# An antibody Fv against a HicB family antitoxin

A leucine sits in a loop of this target, just after an aspartate, an arginine and a valine. On one side of the loop lie strands and an acidic turn, and on the other a helix. The protein is a type II toxin-antitoxin system HicB family antitoxin from the Terrabacteria group, possibly a single domain of it.

Target: MNDVRYAMLIQWSDEDQAYIVRLPDWERADRVLGPVTHGDTYEEALQHGLEALDALIASARKHQETLPEPQVFATA

Starting Fv: VH: QVQLQESGPGLVKPSETLSLTCAVSGYKYLSLYWFGWIRQPPGKGLEWIGSINYDGTTYYNPSLKSRVTISVDTSKNQFSLKLSSVTAADTAVYYCAGLSGFLQALPNWGQGTLVTVSS VL: QSVLTQPPSVSAAPGQKVTISCSGSSSNIGGYFVSWYQQLPGTAPKLLIYDIDKRPSGIPDRFSGSKSGTSATLGITGLQTGDEADYYCGTVDSNGRYVFGGGTKLEIK

The two are predicted to dock like this:
């Protein structure tokens, strides 16, 4: 159950007083248009981000769409 | 519970600037949303004008891009449209709407305001 | 010449079924979520279908959506006179811009 290796970005927002979650690989593929969820703590933000990712993957598979390619960490 | 309300002059003279404001309430976590302007000439279809997110990033319809500015005032939870050099072809009902970037859809719309361009 | 093409009108009797098509390309419908909007006479559009085939709360299950390749379809069964409206498809395109279809007027005879 780890065939996907997508990035997740969790950043604090002073305006929302919460951590905001982005999925960069899905943004690059134009499958989302910015932040997908939030959390009051890092743990909550991560959990909500994983739920959003699961929903996106499920929708893409249900509709037989190609999943975005993950951009994995690399060093020079 | 989410509400969007357009406001601004209903009559604009040719060559002047159309200026509208959208007041937004009831949204939780505004950073999750884009806010868009859509217009509809009488008897015609919907035309997306542009969208802005809470950090000020914008996308514009290429056919209007040279004349359009969309801005956000986060202290007032307001979004603004300015359309310069208007003609009679810009007569339309103008809507503001919330765009969910996650759903890629417009779940919430204002009621719309008619703007007439006439001498 | 709309990027998304819909028939200008469809008609049917109460109780019947209609489908409304929305044709696009790989740069919009083919790669992105499709939504449908209902615009009753004199009112703002309302989201009817999102993510191709999902209904917001309050939308009855006689409204349905599907996508095949670069085309999307709205289905409406059990037609009621209150369904007489304009229907628009919409999607985000590969440039992050939103596009609407030209709209379809549904007439209930």
């Amino acid at each position: 159950m780890n065939d996907v290796r997508y990035a997740m970005l969790i950043q604090w927002s002073d305006e929302d007083q919460a951590y905001i979650v982005r999925l960069p690989d899905w943004e690059r593929a134009d499958r989302v248009l910015g932040p997908v969820t939030h959390g009051d703590t890092y743990e909550e933000a991560l959990q909500h981000g994983l739920e959003a990712l699961d929903a996106l993957i499920a929708s893409a598979r249900k509709h037989q769409e190609t999943l975005p390619e993950p951009q994995v960490f690399a060093t020079a | 519970q989410v509400q969007l309300q357009e406001s601004g002059p209903g009559l604009v003279k040719p060559s002047e600037t159309l200026s509208l404001t959208c007041a937004v309430s009831g949204y939780k976590y505004l950073s999750l949303y884009w806010f868009g302007w859509i217009r509809q000439p009488p008897g015609k279809g919907l035309e997306w004008i542009g969208s802005i997110n809470y950090d000020g990033t914008t996308y514009y319809n290429p056919s209007l891009k040279s004349r359009v500015t969309i801005s956000v005032d986060t202290s007032k939870n307001q979004f603004s449209l300015k359309l310069s050099s208007v003609t009679a072809a810009d007569t339309a009902v103008y809507y503001c709407a919330g765009l969910s970037g996650f759903l890629q859809a417009l779940p919430n719309w204002g009621q719309g305001t008619l703007v007439t361009v006439s001498s | 010449q709309s990027v998304l093409t819909q028939p200008p009108s469809v008609s049917a009797a109460p109780g019947q079924k209609v489908t409304i098509s929305c044709s696009g390309s790989s740069s919009n419908i083919g790669g992105y979520f499709v939504s449908w909007y209902q615009q009753l006479p004199g009112t703002a559009p309302k989201l009817l279908i999102y993510d191709i085939d999902k209904r917001p709360s309050g939308i009855p299950d006689r409204f349905s959506g599907s996508k095949s390749g670069t085309s999307a379809t709205l289905g409406i069964t059990g037609l009621q006179t209150g369904d007489e409206a304009d229907y628009y498809c919409g999607t985000v395109d590969s440039n992050g811009r939103y596009v609407f279809g030209g709209g379809t007027k549904l007439e209930i005879k």

All structures and effects on binding described here came from computation, and none was measured. H: and L: mark the binder's heavy and light chains, and unprefixed residues belong to the target. Numbering runs sequentially along each chain, without an antibody numbering scheme.

## CDR-H1, CDR-H2 and CDR-L2

Round 1 introduced H:L32N in CDR-H1. The starting design had no reliable docked position, so the leucine's partners were unknown. The modelled interaction got weaker, and the mutation was dropped. The variant's placement was also uncertain, leaving no contacts to explain why.

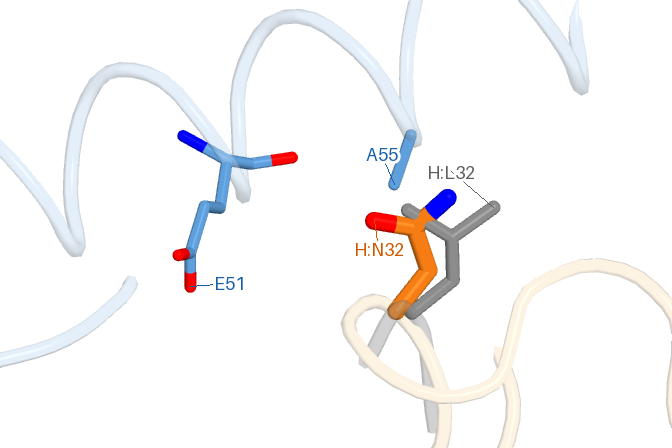
H:L32N near E51 and A55, with the old binder overlaid on the new pose, the old side chain gray, the new one orange and target residues blue. Throughout, dashed lines are the polar contacts of just the one model drawn; the text counts only contacts that most of the models share.

Round 2 paired H:Y54F with L:G96S, again at positions without assignable contacts. The modelled interaction stayed about the same. The complex remained unresolved, and neither mutation was kept.

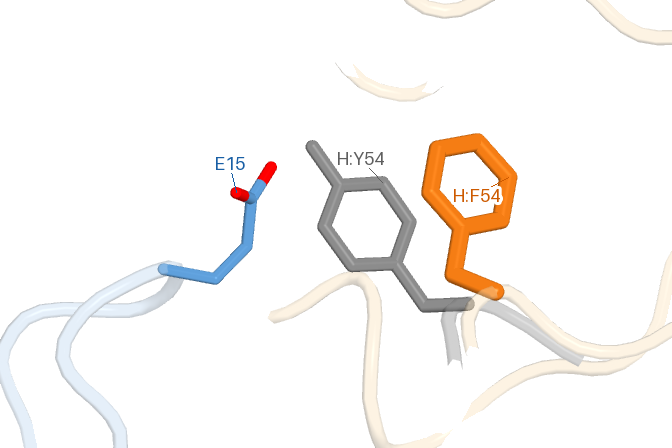
H:Y54F beside E15.

In round 3, L:I52T replaced a CDR-L2 isoleucine whose partners were likewise unknown. The modelled interaction strengthened, making this the best design so far. The Fv now had a credible placement, with the threonine against H63. A smaller, more polar side chain may have suited this polar end of the helix.

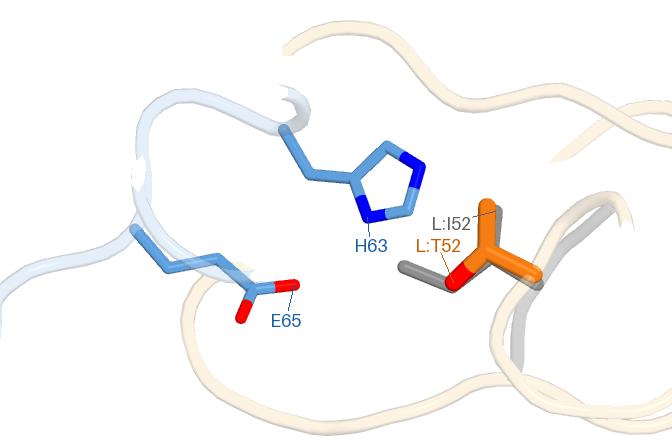
L:I52T with H63 and E65.

## CDR-H3 and the L33 loop

Round 4 made H:L99I, where leucine had only grazed L33. A weaker modelled interaction followed, and leucine stayed. The variant could not be placed reliably, perhaps because branching next to the backbone disturbed the base of CDR-H3.

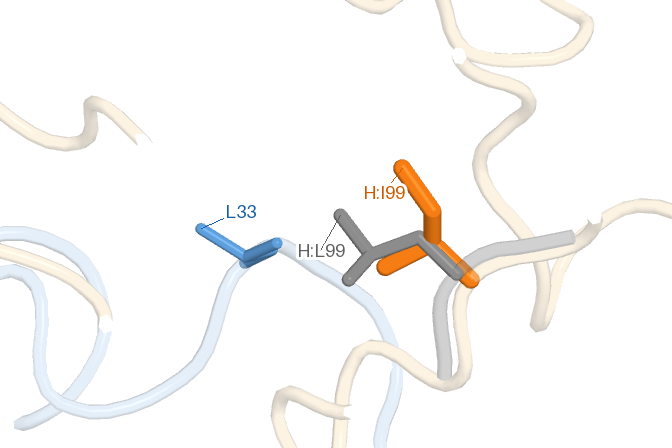
H:L99I near L33.

Round 5 combined H:G101A and H:Q104L. The glycine had shared a backbone hydrogen bond with L33, and the glutamine had bonded to the backbones of D30 and R31. The modelled interaction grew stronger, and both were carried forward. Alanine preserved the backbone bond while adding contact with L33 and G34, and leucine rested on R31, V32 and L33. Covering this partly nonpolar loop probably helped, though the two contributions could not be separated.

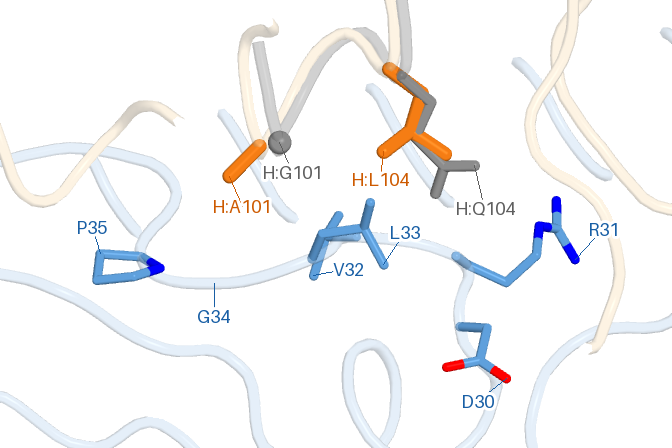
H:G101A and H:Q104L along the loop from D30 to P35.

Round 6 brought H:Y54H and H:F102M. Tyrosine had lain against P35, and phenylalanine against V36, A52 and L56. Together they strengthened the modelled interaction, and both were kept. Histidine formed a hydrogen bond with E15, while methionine touched the same hydrophobic patch as before. The new bond, a more flexible fit, or both could have been responsible.

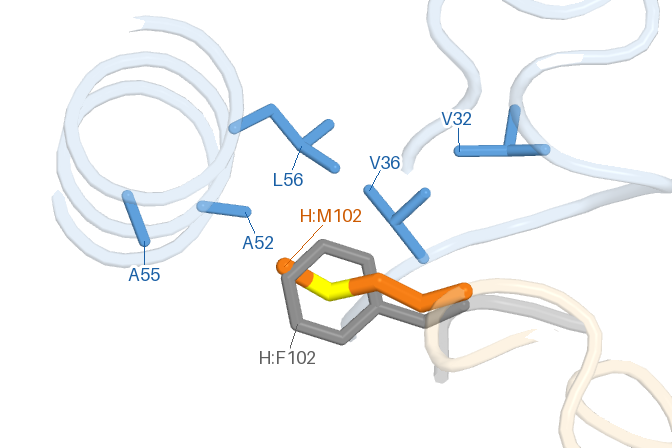
H:F102M among V32, V36, A52, A55 and L56.

## The strands, the acidic turn and their surroundings

Round 7 tested H:L32F with L:D51I. Leucine had covered P35, V36 and T37, and aspartate had hydrogen-bonded to S59. The modelled interaction became much weaker, so both were discarded. Phenylalanine additionally reached I20 and H38, but neighbouring H:S31 lost its backbone bond to D16, and isoleucine merely brushed S59. The ring may have displaced CDR-H1, although either mutation could have contributed.

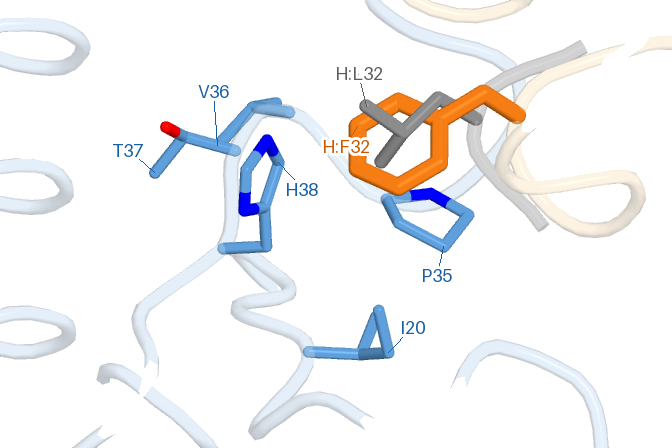
H:L32F against I20 and P35 through H38.

Round 8 made H:L30D and L:D53Y. The leucine's backbone had bonded to D16, while the aspartate had formed a salt bridge with K62 and a hydrogen bond with H63. The pair greatly weakened the modelled interaction and was rejected. No dependable pose remained. Putting an acid near D16 and removing one from K62 were both plausible causes.

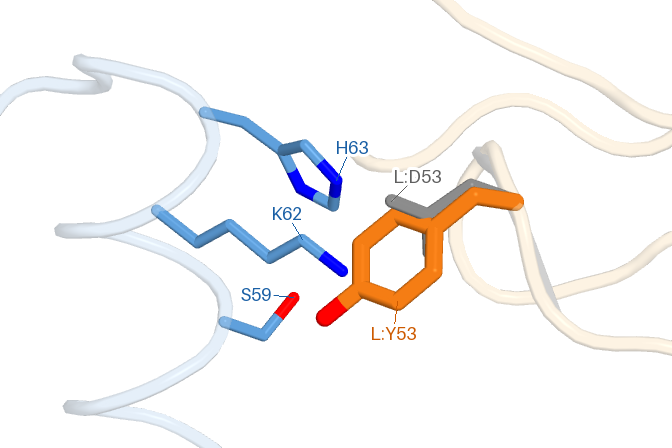
L:D53Y near S59, K62 and H63, overlaid on the earlier design's pose.

In round 9, H:Y29K accompanied H:S31I. Tyrosine had rested on D16, A18 and H38. Serine had touched I20 and bonded to D16 through both backbone and side chain. The modelled interaction weakened sharply, and neither was retained. The docking became uncertain, possibly because an aromatic surface and a small hydrogen-bond donor disappeared together.

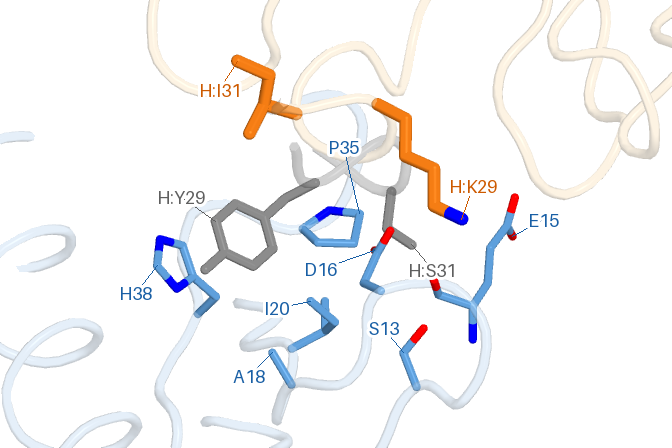
H:Y29K and H:S31I near D16, A18, I20 and H38, overlaid on the earlier design's pose.

Round 10 changed that same serine, the partner of D16 and I20, through H:S31M alone. Again the modelled interaction was far weaker, and serine stayed. This single mutation left the Fv without a trustworthy placement, suggesting that the spot needed a small side chain with a hydroxyl.

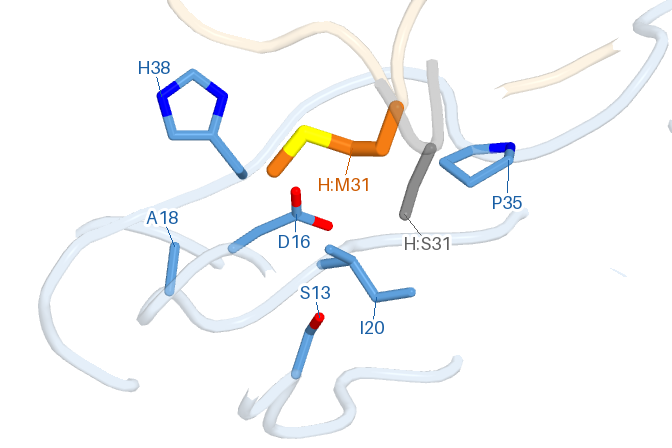
H:S31M near D16, A18 and I20.

Round 11 combined H:L104P, L:D51E, L:D93T and L:G96Y. H:L104 had covered R31 through L33, and L:D51 had bonded to S59. L:D93 had skimmed D30, and L:G96 both D30 and L33. The modelled interaction got much weaker, and all were dropped. Tyrosine settled on L33, but proline scarcely reached it, glutamate only grazed S59 and H63, and threonine had no lasting partner. H:H54 lost its E15 bond, and L:Y32 lost A29 and R31. Proline may have distorted CDR-H3, but the cause was not isolated.

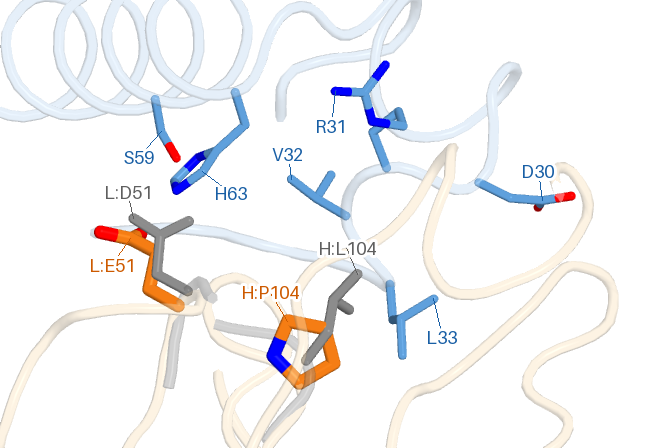
H:L104P and L:D51E with D30 through L33, S59 and H63.

Round 12 introduced H:L30Y, H:S31K, H:L99V and L:D51E. The old residues at H:30 and H:31 had bonded to D16, H:L99 had brushed L33, and L:D51 had bonded to S59. A far weaker modelled interaction resulted, and the set was discarded. Lysine made salt bridges with E15 and D16 and a hydrogen bond with S13. However, tyrosine hardly met D16, valine had no steady contact, and glutamate just grazed H63. The H:H54 bond to E15 and the H:L104 contact with R31 also vanished. The new charge pairs apparently could not offset the disrupted fit.

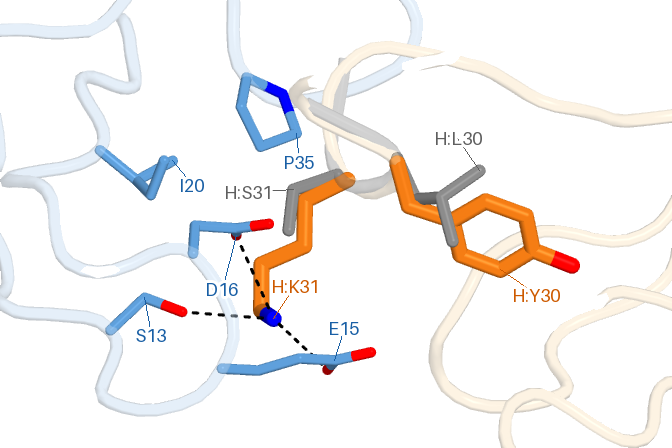
H:L30Y and H:S31K near S13, E15, D16 and I20.

## The D30 edge and CDR-H1

Round 13 tried L:G96K alone, where glycine had lightly touched D30 and L33. The modelled interaction got stronger, giving a new best design so far. Lysine lay against both residues and formed a salt bridge with D30. That pairing probably outweighed the loss of L:Y32's contacts with A29 and R31.

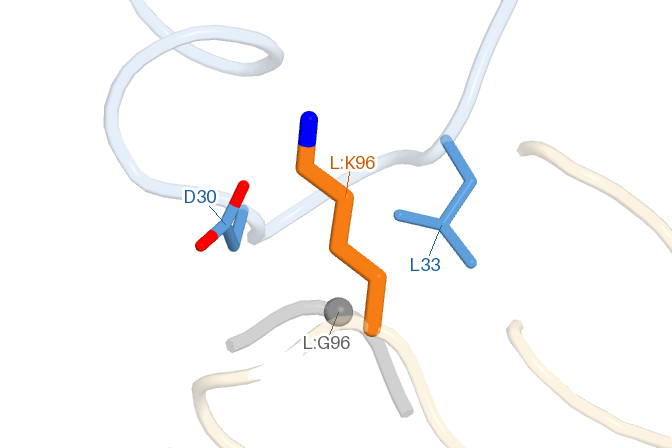
L:G96K with D30 and L33.

Round 14 applied H:L32W to the leucine covering P35, V36 and T37. This weakened the modelled interaction greatly, so leucine remained. Tryptophan added H38, and L:F33 gained contact with H63, but H:S31 lost its backbone bond to D16, just as with phenylalanine. Large rings here seemed to pull their neighbour out of position.

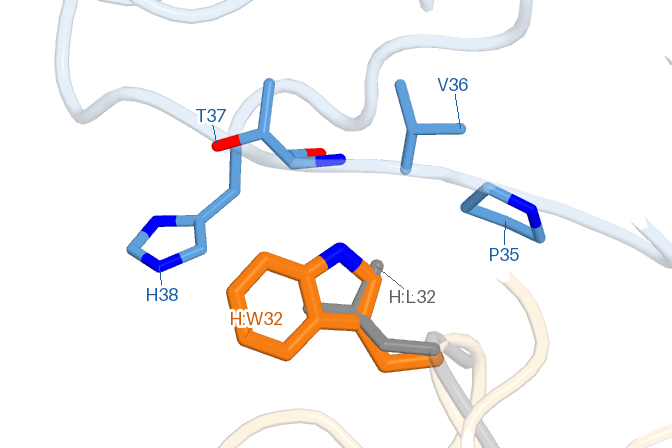
H:L32W against P35, V36, T37 and H38.

Round 15 paired H:L30M with H:L103H. The first leucine had bonded to D16 through its backbone, and the second had no consistent target contact. The modelled interaction strengthened, and both were adopted. Methionine kept the bond, and histidine still had no partner. Elsewhere, framework residue L:K67 met H63 while L:D51 lost its S59 bond. These contacts did not clearly explain the gain.

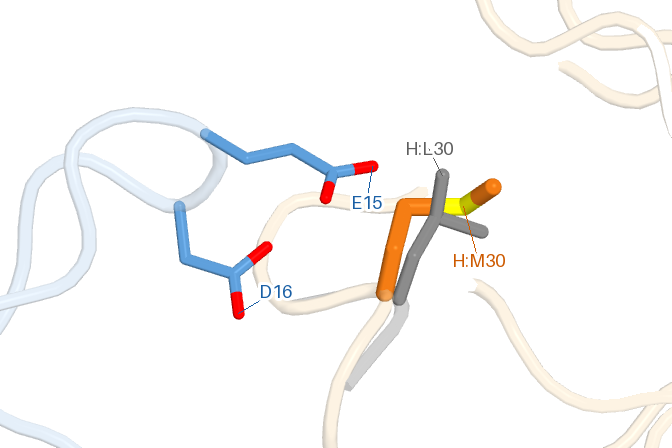
H:L30M beside E15 and D16.

## The light chain and the helix end

Round 16 combined H:T57S, L:G31N, L:F33G and L:V92F. H:T57 had no persistent contact, and the backbone of L:G31 had bonded to R31. L:F33 had rested on L56 and S59, and L:V92 on L33. The modelled interaction became stronger, and all were carried forward. Asparagine kept the R31 bond and added one to the T66 backbone. Glycine only brushed E65, phenylalanine lay on L33, and serine remained without a partner. L:Y32 gained a bond to the D30 backbone, while L:K96 left L33. Removing a ring may have let CDR-L1 reseat, but no single mutation could be credited.

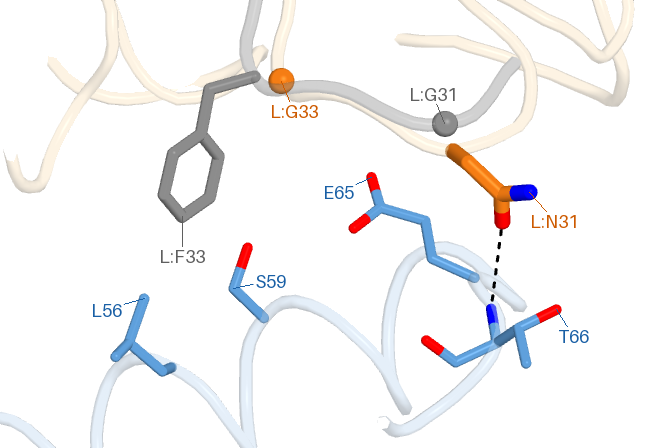
L:G31N and L:F33G with L56, S59, E65 and T66.

Round 17 made L:N31D and L:D53E. Asparagine had bonded to R31 and T66, and aspartate had paired with K62 and bonded to H63. The modelled interaction was essentially unchanged, and neither was kept. The new aspartate added bonding and packing with T66. Glutamate preserved the K62 salt bridge but exchanged the H63 bond for packing. These conservative substitutions may have been neutral or offset each other.

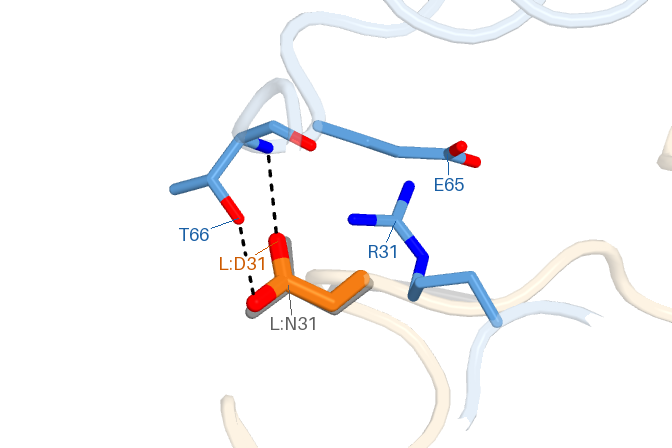
L:N31D with R31, E65 and T66.

## What this target wants

The overall best design came from round 16. Its modelled interaction was far stronger than that of the start, and its interface was predicted with confidence.

Final Fv: VH: QVQLQESGPGLVKPSETLSLTCAVSGYKYMSLYWFGWIRQPPGKGLEWIGSINHDGSTYYNPSLKSRVTISVDTSKNQFSLKLSSVTAADTAVYYCAGLSAMHLALPNWGQGTLVTVSS VL: QSVLTQPPSVSAAPGQKVTISCSGSSSNIGNYGVSWYQQLPGTAPKLLIYDTDKRPSGIPDRFSGSKSGTSATLGITGLQTGDEADYYCGTFDSNKRYVFGGGTKLEIK

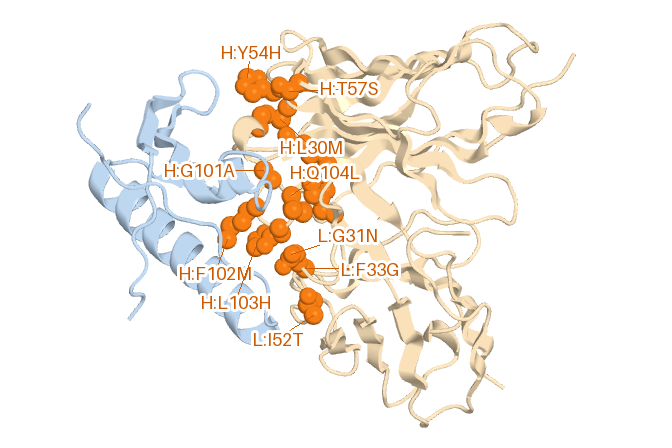
The final complex, with the target pale blue, the binder pale orange and side chains that differ from the start as orange spheres.

The predictions favored a nonpolar surround for L33, supplied by H:W34, H:A101, H:L104 and L:F92, with H:W34 and H:A101 also bonding to its backbone. H:M102 covered the hydrophobic patch of V36, A52 and L56. Along the strands, the preferred arrangement was aromatic H:Y29, a small hydroxyl at H:S31 facing D16, and medium-sized aliphatic H:L32.

Around the edges, the models favored complementary polar groups: H:H54 for E15, L:K96 for D30, an acid at L:53 for K62, and L:K67 for E65. Small L:T52 sat against H63, and L:N31 linked R31 and T66.

The predictions argued against larger side chains at H:31, rings at H:32 and β-branching at H:99. They also disfavored, with less certainty because other mutations came along, an acid at H:30, lysine at H:29, proline at H:104 and tyrosine at L:53. Extra contacts were no advantage in the designs that disturbed the hydrogen bonds between CDR-H1 and D16.